# Side-chain changes in a minibinder modelled against Gam

A histidine stood out amid the largely hydrophobic helical site on the target, the host-nuclease inhibitor protein Gam, offering both a ring to pack against and nitrogens for hydrogen bonding. Facing it was an 83-residue, three-helix minibinder. All structures and outcomes here were computed, and remain plausible predictions untested by experiment.

Target sequence: MNAYYIQDRLEAQSWARHYQQIAREEKEAELADDMEKGLPQHLFESLCIDHLQRHGASKKAITRAFDDDVEFQERMAEHIRYMVETIAHHQVDIDSEA

Starting binder: MSSFIDLLETFVKIAIEDGDDDSEEDIIDLAKALLDSLIEIFEELAKKQLEKEGVSEKDKELYKKVARDKIEGLKKAPKKLLE

Modelled complex:
Amino acid sequence: MNAYYIQDRLEAQSWARHYQQIAREEKEAELADDMEKGLPQHLFESLCIDHLQRHGASKKAITRAFDDDVEFQERMAEHIRYMVETIAHHQVDIDSEA
Amino acid sequence: MSSFIDLLETFVKIAIEDGDDDSEEDIIDLAKALLDSLIEIFEELAKKQLEKEGVSEKDKELYKKVARDKIEGLKKAPKKLLE
Repeated sequence: MNAYYIQDRLEAQSWARHYQQIAREEKEAELADDMEKGLPQHLFESLCIDHLQRHGASKKAITRAFDDDVEFQERMAEHIRYMVETIAHHQVDIDSEA
Repeated sequence: MSSFIDLLETFVKIAIEDGDDDSEEDIIDLAKALLDSLIEIFEELAKKQLEKEGVSEKDKELYKKVARDKIEGLKKAPKKLLE
């Protein structure tokens, strides 16, 4: 019966998938770091300010958020990082399907 | 999408401190405004990643996957704010 051999193959496949996943995560992190270094921060601030103004946010609140409030600035950076990581993840997935 | 919700909550607190109207409708409008801006930022990031000459079928598939992930993020983010 092949049950014992099948168990050993499943364990080997599990370790191979584990190492492949680590390699993917390293490529994603490198790509995300590279994209973050090239971010057009002033463009993103302008886009966000334009949308907030069109929807009625006061200029005082917008100026305080982008110029003065450290917590808002940190949350914005966190979300931008999430977005570049999402793009990096999809780029690595596309590359691995080639 | 906790980062979007955290970002929105931080901005809403700033707006309330400055005396903006706190009605439920105004908060929903602010959430939509922030979401629309983040969608446009996300599109610029994806476009910049794929502005190289000789756009391949793989690059086109990246655009499609990025759009799907934006849609999934949008569906998750507004639910907390609409309760």

Each candidate was made from, and compared with, the best design so far, called the parent sequence. Target residues, singly or in series, are prefixed with Gam; all others belong to the binder.

## 1. Glu40Arg/Lys65Met

Glu40, in helix 2, hydrogen-bonded to Gam His51, while Lys65, in helix 3, had no stable contact. Carrying both changes, the binder was predicted to bind better and became the parent sequence. Arg40 kept the hydrogen bond, Met65 stayed off the interface, and Glu44 gained contact with Gam Leu47. Other contacts disappeared, leaving no clear explanation for the gain.

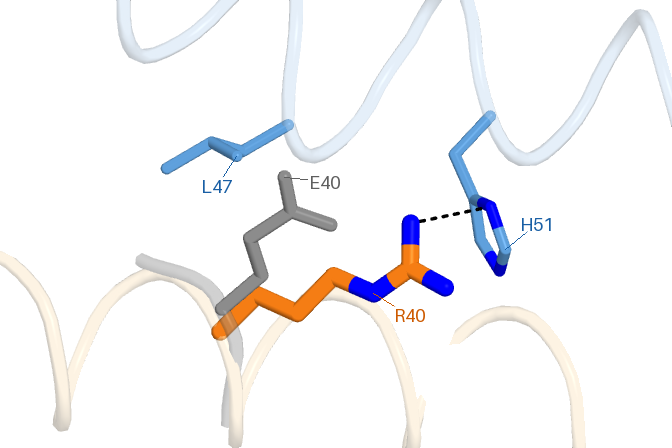
Glu40Arg beside Gam Leu47 and His51, with the old side chain gray, the new one orange and target residues blue. In every panel, a dashed line is a polar contact in that particular model; the text follows the consensus of the predictions, so the two can differ.

## 2. Asp18Glu/Ala33Leu/Lys70Tyr

Asp18, in helix 1, touched Gam Lys60, hydrogen-bonded to the Gam Ala61 backbone and formed a salt bridge with Gam Arg64. Ala33 met Gam His55, and Lys70 had no steady partner. Were the binder to take on these changes, the model indicated, binding would improve; all were carried forward.

Glu18 kept the salt bridge and exchanged the backbone bond for packing, while Leu33 still met Gam His55. Tyr70 hydrogen-bonded to the central histidine, Gam His79, and lay against Gam His79, Tyr82 and Met83. Its ring and hydroxyl plausibly suited this partly polar patch, although no change was tested alone.

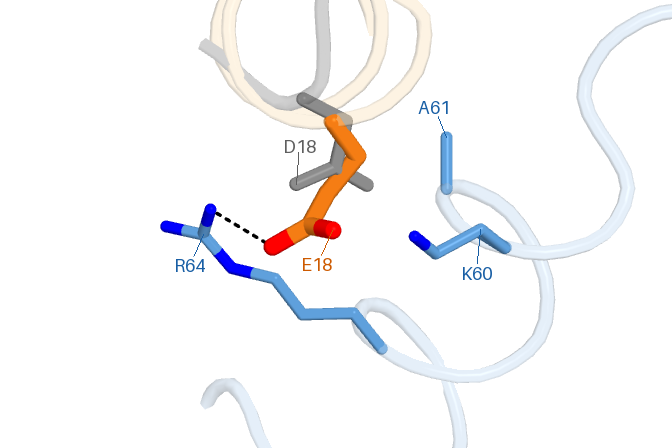
Asp18Glu with Gam Lys60, Ala61 and Arg64.

## 3. Phe4Lys/Ile41Leu

Phe4, in helix 1, rested on Gam His79, and Ile41, in helix 2, on Gam Phe44, Leu47, Ile80 and Met83. Computed scoring placed this candidate below the parent sequence. Lys4 only grazed the histidine, and Leu41 traded Gam Leu47 and Ile80 for Gam Cys48. Either the added positive charge or leucine's different branching could have been responsible.

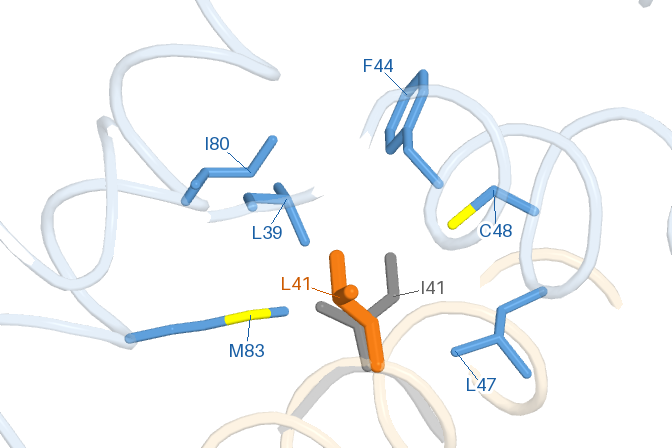
Ile41Leu with Gam Phe44, Leu47, Cys48, Ile80 and Met83.

## 4. Arg40Ala/Ile41Leu/Val66Ala/Tyr70Phe

Arg40 lay along Gam Leu47 and His51, Ile41 beside Gam Phe44, and Val66 against Gam His90, while Tyr70 bonded to Gam His79. According to the prediction, the changes made the binder far worse at holding the target. No reliable pose emerged. Shortening two side chains and removing the tyrosine hydroxyl may have weakened several patches at once.

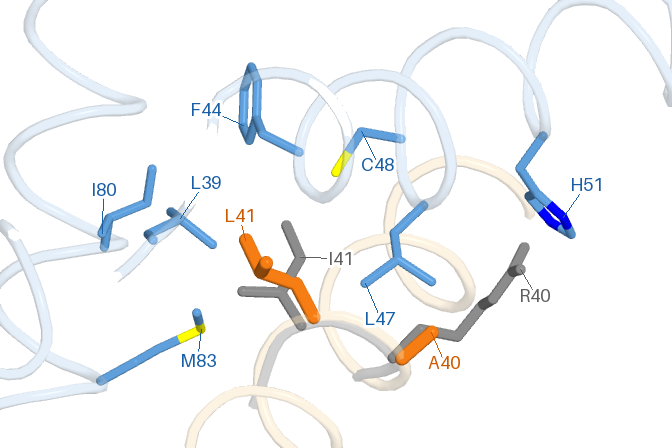
Ile41Leu and Arg40Ala with Gam Phe44, Leu47, His51 and Met83.

## 5. Phe4Glu/Asp59Lys/Tyr63Met/Leu74Ile

Phe4 contacted Gam His79, which Leu74 only brushed. In helix 3, Asp59 touched Gam Ile94, and Tyr63 covered Gam Ile87, Gln91 and Ile94, hydrogen-bonding to the glutamine. Carrying these changes, the binder was predicted to bind better, and it replaced the parent sequence.

Lys59 added a salt bridge to Gam Asp95, and Met63 retained packing against Gam Ile87 and Gln91. Glu4 and Ile74 made little or no contact. Replacing an acid with a base near the target's aspartate probably helped, though that change was not isolated. The ring at position 4 appeared dispensable.

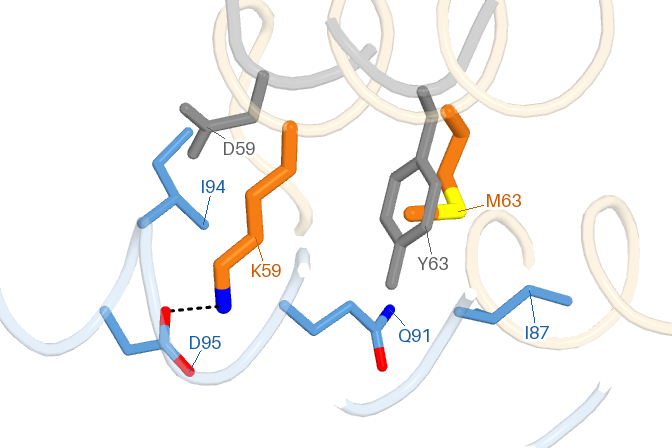
Tyr63Met and Asp59Lys with Gam Ile87, Gln91, Ile94 and Asp95.

## 6. Leu34Phe/Val66Ala

Leu34, in helix 2, touched Gam Leu52, and Val66 touched Gam His90. Were the binder to adopt this pair, the expected result would be weaker binding. Both contacts survived and Phe34 also reached Gam Phe72, but Asp6 lost its salt bridge to Gam Arg75. The larger ring may have crowded helix 1, or alanine may have covered the histidine less well.

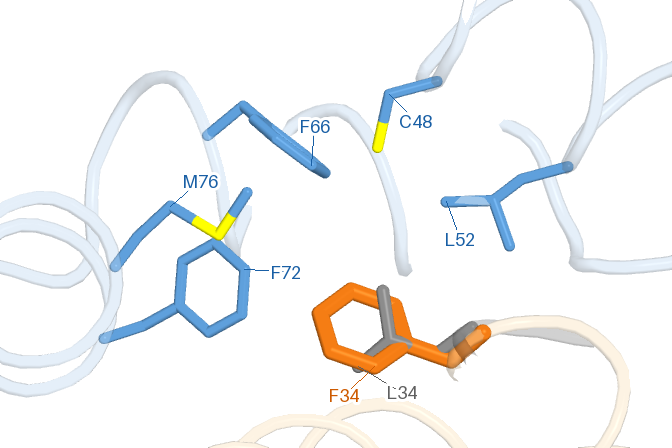
Leu34Phe with Gam Cys48, Leu52 and Phe72.

## 7. Glu4Lys/Leu62Phe/Met63Gln

Glu4 scarcely reached Gam His79; Leu62 lay against Gam His90 and Ile94, and Met63 against Gam Ile87 and Gln91. Scoring of the modelled complex placed it far below the parent sequence. Lys4 settled against Gam His79, Phe62 kept leucine's partners, and Gln63 hydrogen-bonded to Gam Gln91 but left Gam Ile87. Lost hydrophobic cover was one possible cause, and positive charge at position 4 another.

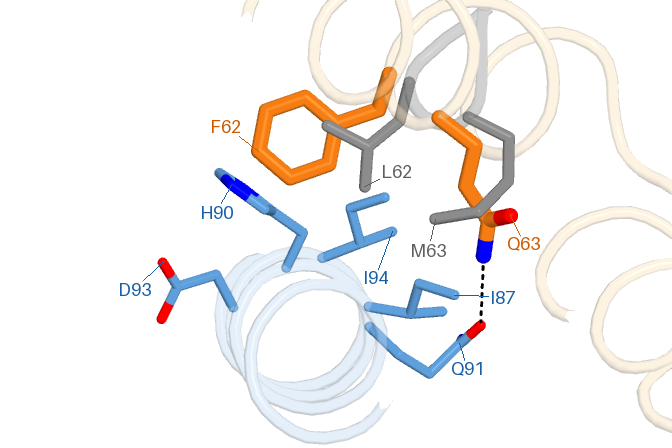
Leu62Phe and Met63Gln with Gam Ile87, His90, Gln91 and Ile94.

## 8. Glu18Tyr/Leu30Phe/Glu44Leu/Tyr70Glu

Glu18 paired with Gam Arg64, Leu30 touched Gam Ala57, Glu44 touched Gam Leu47, and Tyr70 covered Gam His79, Tyr82 and Met83. According to the prediction, this set left the binder much worse at holding Gam. The candidate could not be placed with confidence. Removing a salt bridge and putting a carboxylate beside Gam Met83 were both plausible penalties.

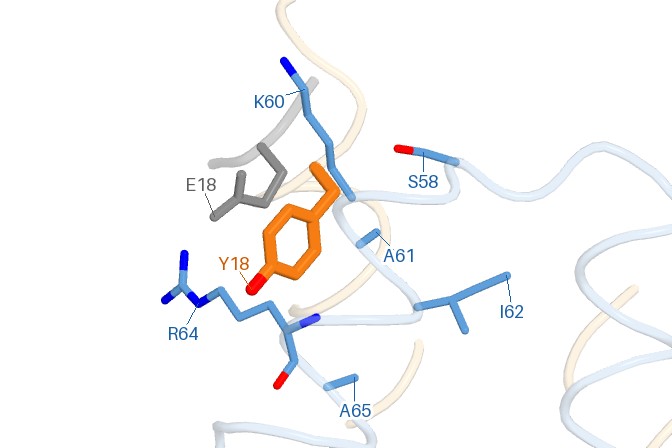
Glu18Tyr with Gam Lys60, Ala61 and Arg64, the candidate superimposed on the earlier design's pose.

## 9. Leu38Phe/Lys52Phe/Tyr70Ile

Leu38, in helix 2, nestled among Gam Met76, His79 and Met83, sharing the last two with Tyr70. The loop residue Lys52 skimmed Gam Leu31. Carrying these changes, the binder was predicted to bind far worse, and its position was uncertain. Phenylalanine may have overfilled the space at position 38, while isoleucine lacked tyrosine's ring and hydroxyl.

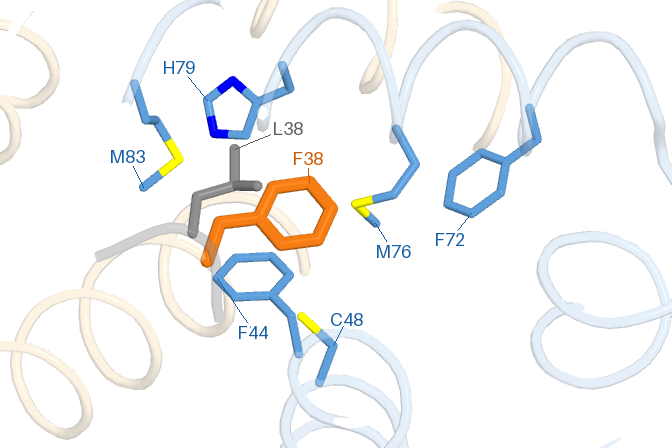
Leu38Phe with Gam Phe44, Met76, His79 and Met83.

## 10. Glu4Arg/Glu44Arg

Glu4 lay at the fringe of Gam His79, and Glu44 leaned on Gam Leu47. Were the binder to take on both charge reversals, the computed result would be a large loss of binding. Arg4 packed against and hydrogen-bonded to Gam Tyr82, Arg44 lost steady contact, and helix 1 lost polar links to Gam Arg75 and His79. Added positive charge may have unsettled that helix, which faced the target's arginine.

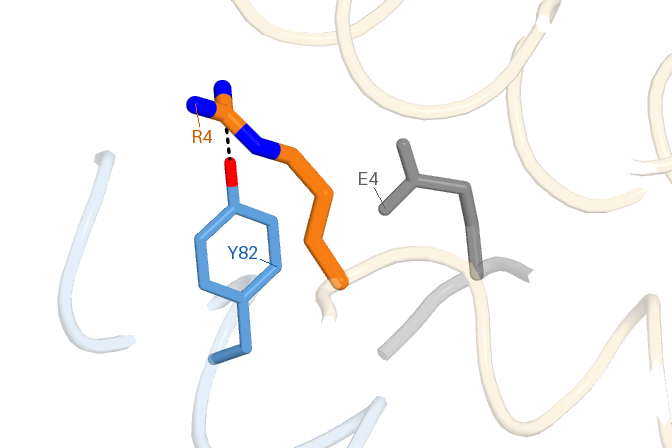
Glu4Arg with Gam Tyr82, the old binder superimposed on the new pose.

## 11. Glu17Asp/Leu38Lys/Phe42Leu/Val66Ser

Glu17 formed a salt bridge with Gam Arg64. Leu38 and Phe42 together covered Gam Met76, His79, Met83 and Ile87, and Val66 met Gam His90. According to the prediction, the changes greatly weakened the binder's hold. With no dependable pose, the cause was uncertain, but burying a lysine between methionines would probably be costly.

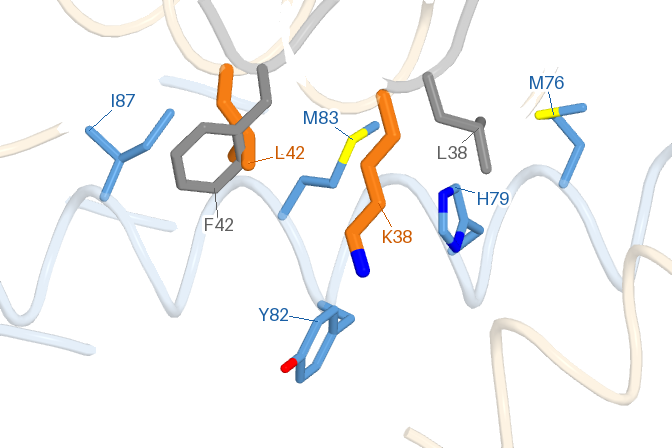
Leu38Lys and Phe42Leu with Gam Met76, His79, Met83 and Ile87.

## 12. Ile14Val/Phe42Pro/Lys58Arg

Ile14, in helix 1, fitted among Gam Ala61, Arg64, Ala65 and Asp69. Phe42 contacted Gam Met83 and Ile87, and Lys58 contacted Gam Ile94. Computed scoring put the candidate far below the parent sequence. Val14 lost Gam Ala61, Pro42 lost Gam Ile87, and Arg58 had no lasting contact. Besides the reduced packing, proline probably disturbed helix 2, since it lacks a backbone amide hydrogen.

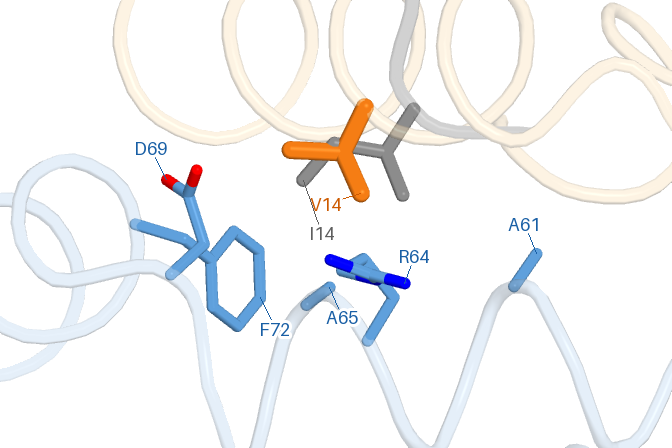
Ile14Val with Gam Ala61, Arg64, Ala65 and Asp69.

## 13. Thr10Leu/Glu17Tyr

In helix 1, Thr10 touched Gam Glu71 and Phe72 and hydrogen-bonded to Gam Arg75, while Glu17 paired with Gam Arg64. Carrying both changes, the binder was expected to bind far worse. No trustworthy arrangement was found. Leucine may have been too bulky between charged neighbours, and tyrosine could not replace the salt bridge.

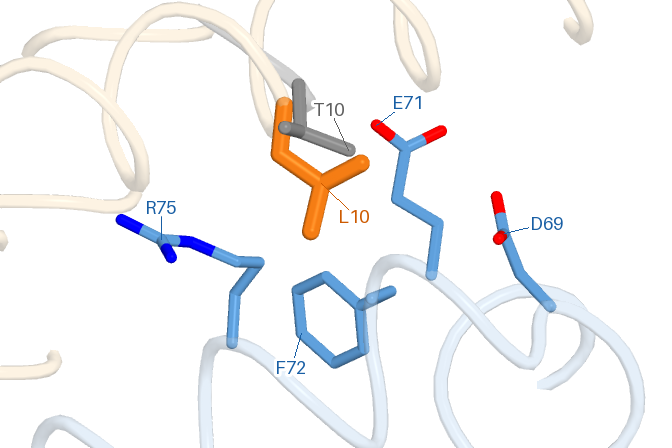
Thr10Leu with Gam Glu71, Phe72 and Arg75.

## 14. Leu7Phe/Thr10Ala/Gln49Val/Glu72Lys

Leu7 lay against Gam Phe72, Arg75, Met76 and His79, and Thr10 bonded to Gam Arg75. Gln49, in helix 2, touched Gam Met35 and hydrogen-bonded to Gam Gln91; Glu72 had no stable partner. Were the binder to acquire these changes, predicted binding would fall sharply.

Phe7 additionally reached Gam Phe44, and Val49 reached Gam Ile87, while Lys72 remained unengaged. The hydrogen bonds from positions 10 and 49 vanished, as did that from Ser3 to Gam His79. The extra packing perhaps came at the price of a poorer overall fit.

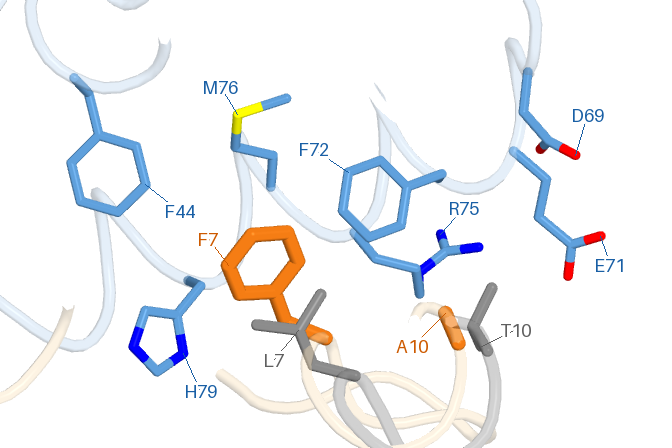
Leu7Phe and Thr10Ala with Gam Phe44, Phe72, Arg75 and His79.

## 15. Ile14Val/Ser37Ala/Gln49Thr

Ile14 occupied the patch around Gam Ala61, Ser37 touched Gam Cys48, and Gln49 spanned Gam Met35 and Gln91. Scoring of the model placed this candidate far beneath the parent sequence. Val14 again lost Gam Ala61, Ala37 added Gam His51, and Thr49 met only Gam Ile87. The shorter side chains at positions 14 and 49 probably lacked the necessary reach.

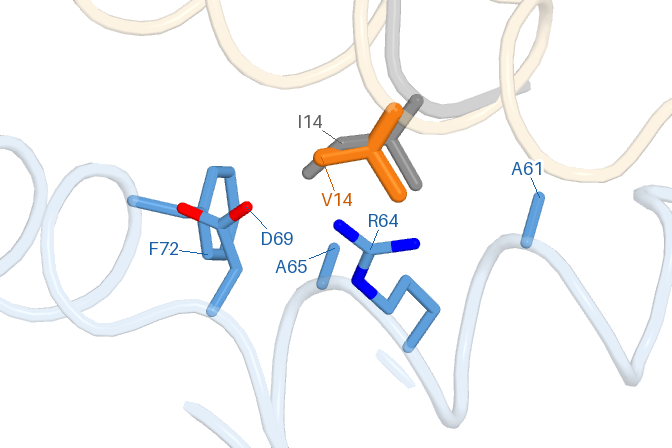
Ile14Val with Gam Ala61, Arg64, Ala65, Asp69 and Phe72.

## 16. Phe11Tyr/Asp36Asn/Phe42Trp/Tyr70Val

Phe11 contacted Gam Ala65 and Phe72, Asp36 grazed Gam His51, Phe42 covered Gam Met83 and Ile87, and Tyr70 bonded to Gam His79. According to the prediction, the binder became far worse at holding the target.

Trp42 spread across the hydrophobic centre and hydrogen-bonded to Gam His79. However, Val70 retained only Gam Met83, Tyr11 lost Gam Ala65, and Asn36 remained marginal. Tryptophan's broad contact may have distorted the interface or simply failed to offset these losses.

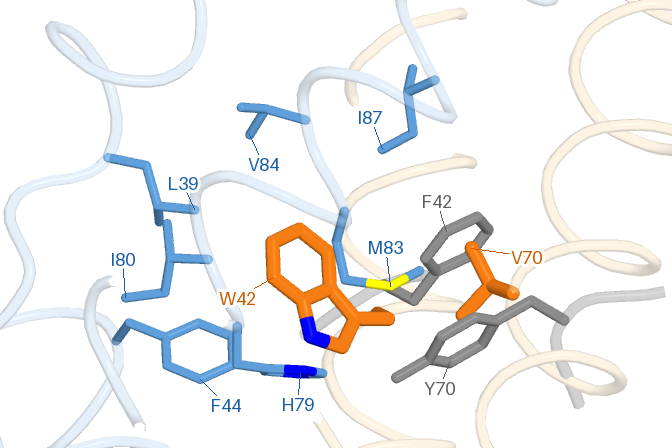
Phe42Trp and Tyr70Val with Gam Phe44, His79, Met83 and Ile87.

## 17. Thr10Ala/Leu62Lys

Thr10 engaged Gam Glu71, Phe72 and Arg75, and Leu62 rested on Gam His90 and Ile94. Carrying this pair, the binder was predicted to bind about as well as the parent sequence, which was retained. Lys62 kept leucine's contacts, presumably through its aliphatic stem, and Ala10 touched only Gam Phe72. The links from positions 6 and 10 to Gam Arg75 disappeared, suggesting that their loss alone did not explain earlier declines.

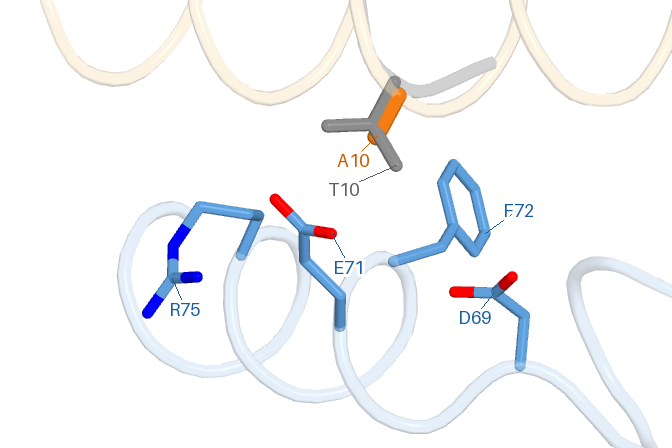
Thr10Ala with Gam Glu71, Phe72 and Arg75.

## The resulting design and the preferences of Gam

Candidate 5 was the best overall and was predicted to bind far better than the starting binder. It accumulated Phe4Glu/Asp18Glu/Ala33Leu/Glu40Arg/Asp59Lys/Tyr63Met/Lys65Met/Lys70Tyr/Leu74Ile.

Final sequence: MSSEIDLLETFVKIAIEEGDDDSEEDIIDLAKLLLDSLIRIFEELAKKQLEKEGVSEKKKELMKMVARDYIEGIKKAPKKLLE

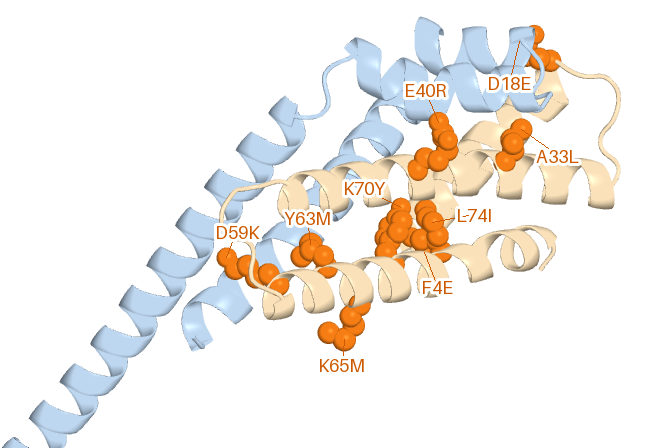
The final complex, with Gam pale blue, the binder pale orange and side chains differing from the start as orange spheres.

The predictions favored a closely fitted hydrophobic centre, with Leu7, Phe11, Leu38, Ile41 and Phe42 covering Gam Phe44, Phe72, Met76, Met83 and Ile87. Around it they favored isoleucine at position 14, a long polar glutamine at 49, hydrophobic cover at 63 and 66, and tyrosine at 70 against Gam His79. Complementary charges marked the ends, where Glu17 and Glu18 faced Gam Arg64 and Lys59 faced Gam Asp95.

Because changes always came in groups, the individual cautions remained inferences. The predictions disfavored candidates that replaced Tyr70, put a positive charge at position 4, shortened residue 14, 49 or 66, placed lysine at 38 or proline at 42, or introduced larger aromatic side chains at 7, 34, 38 or 42.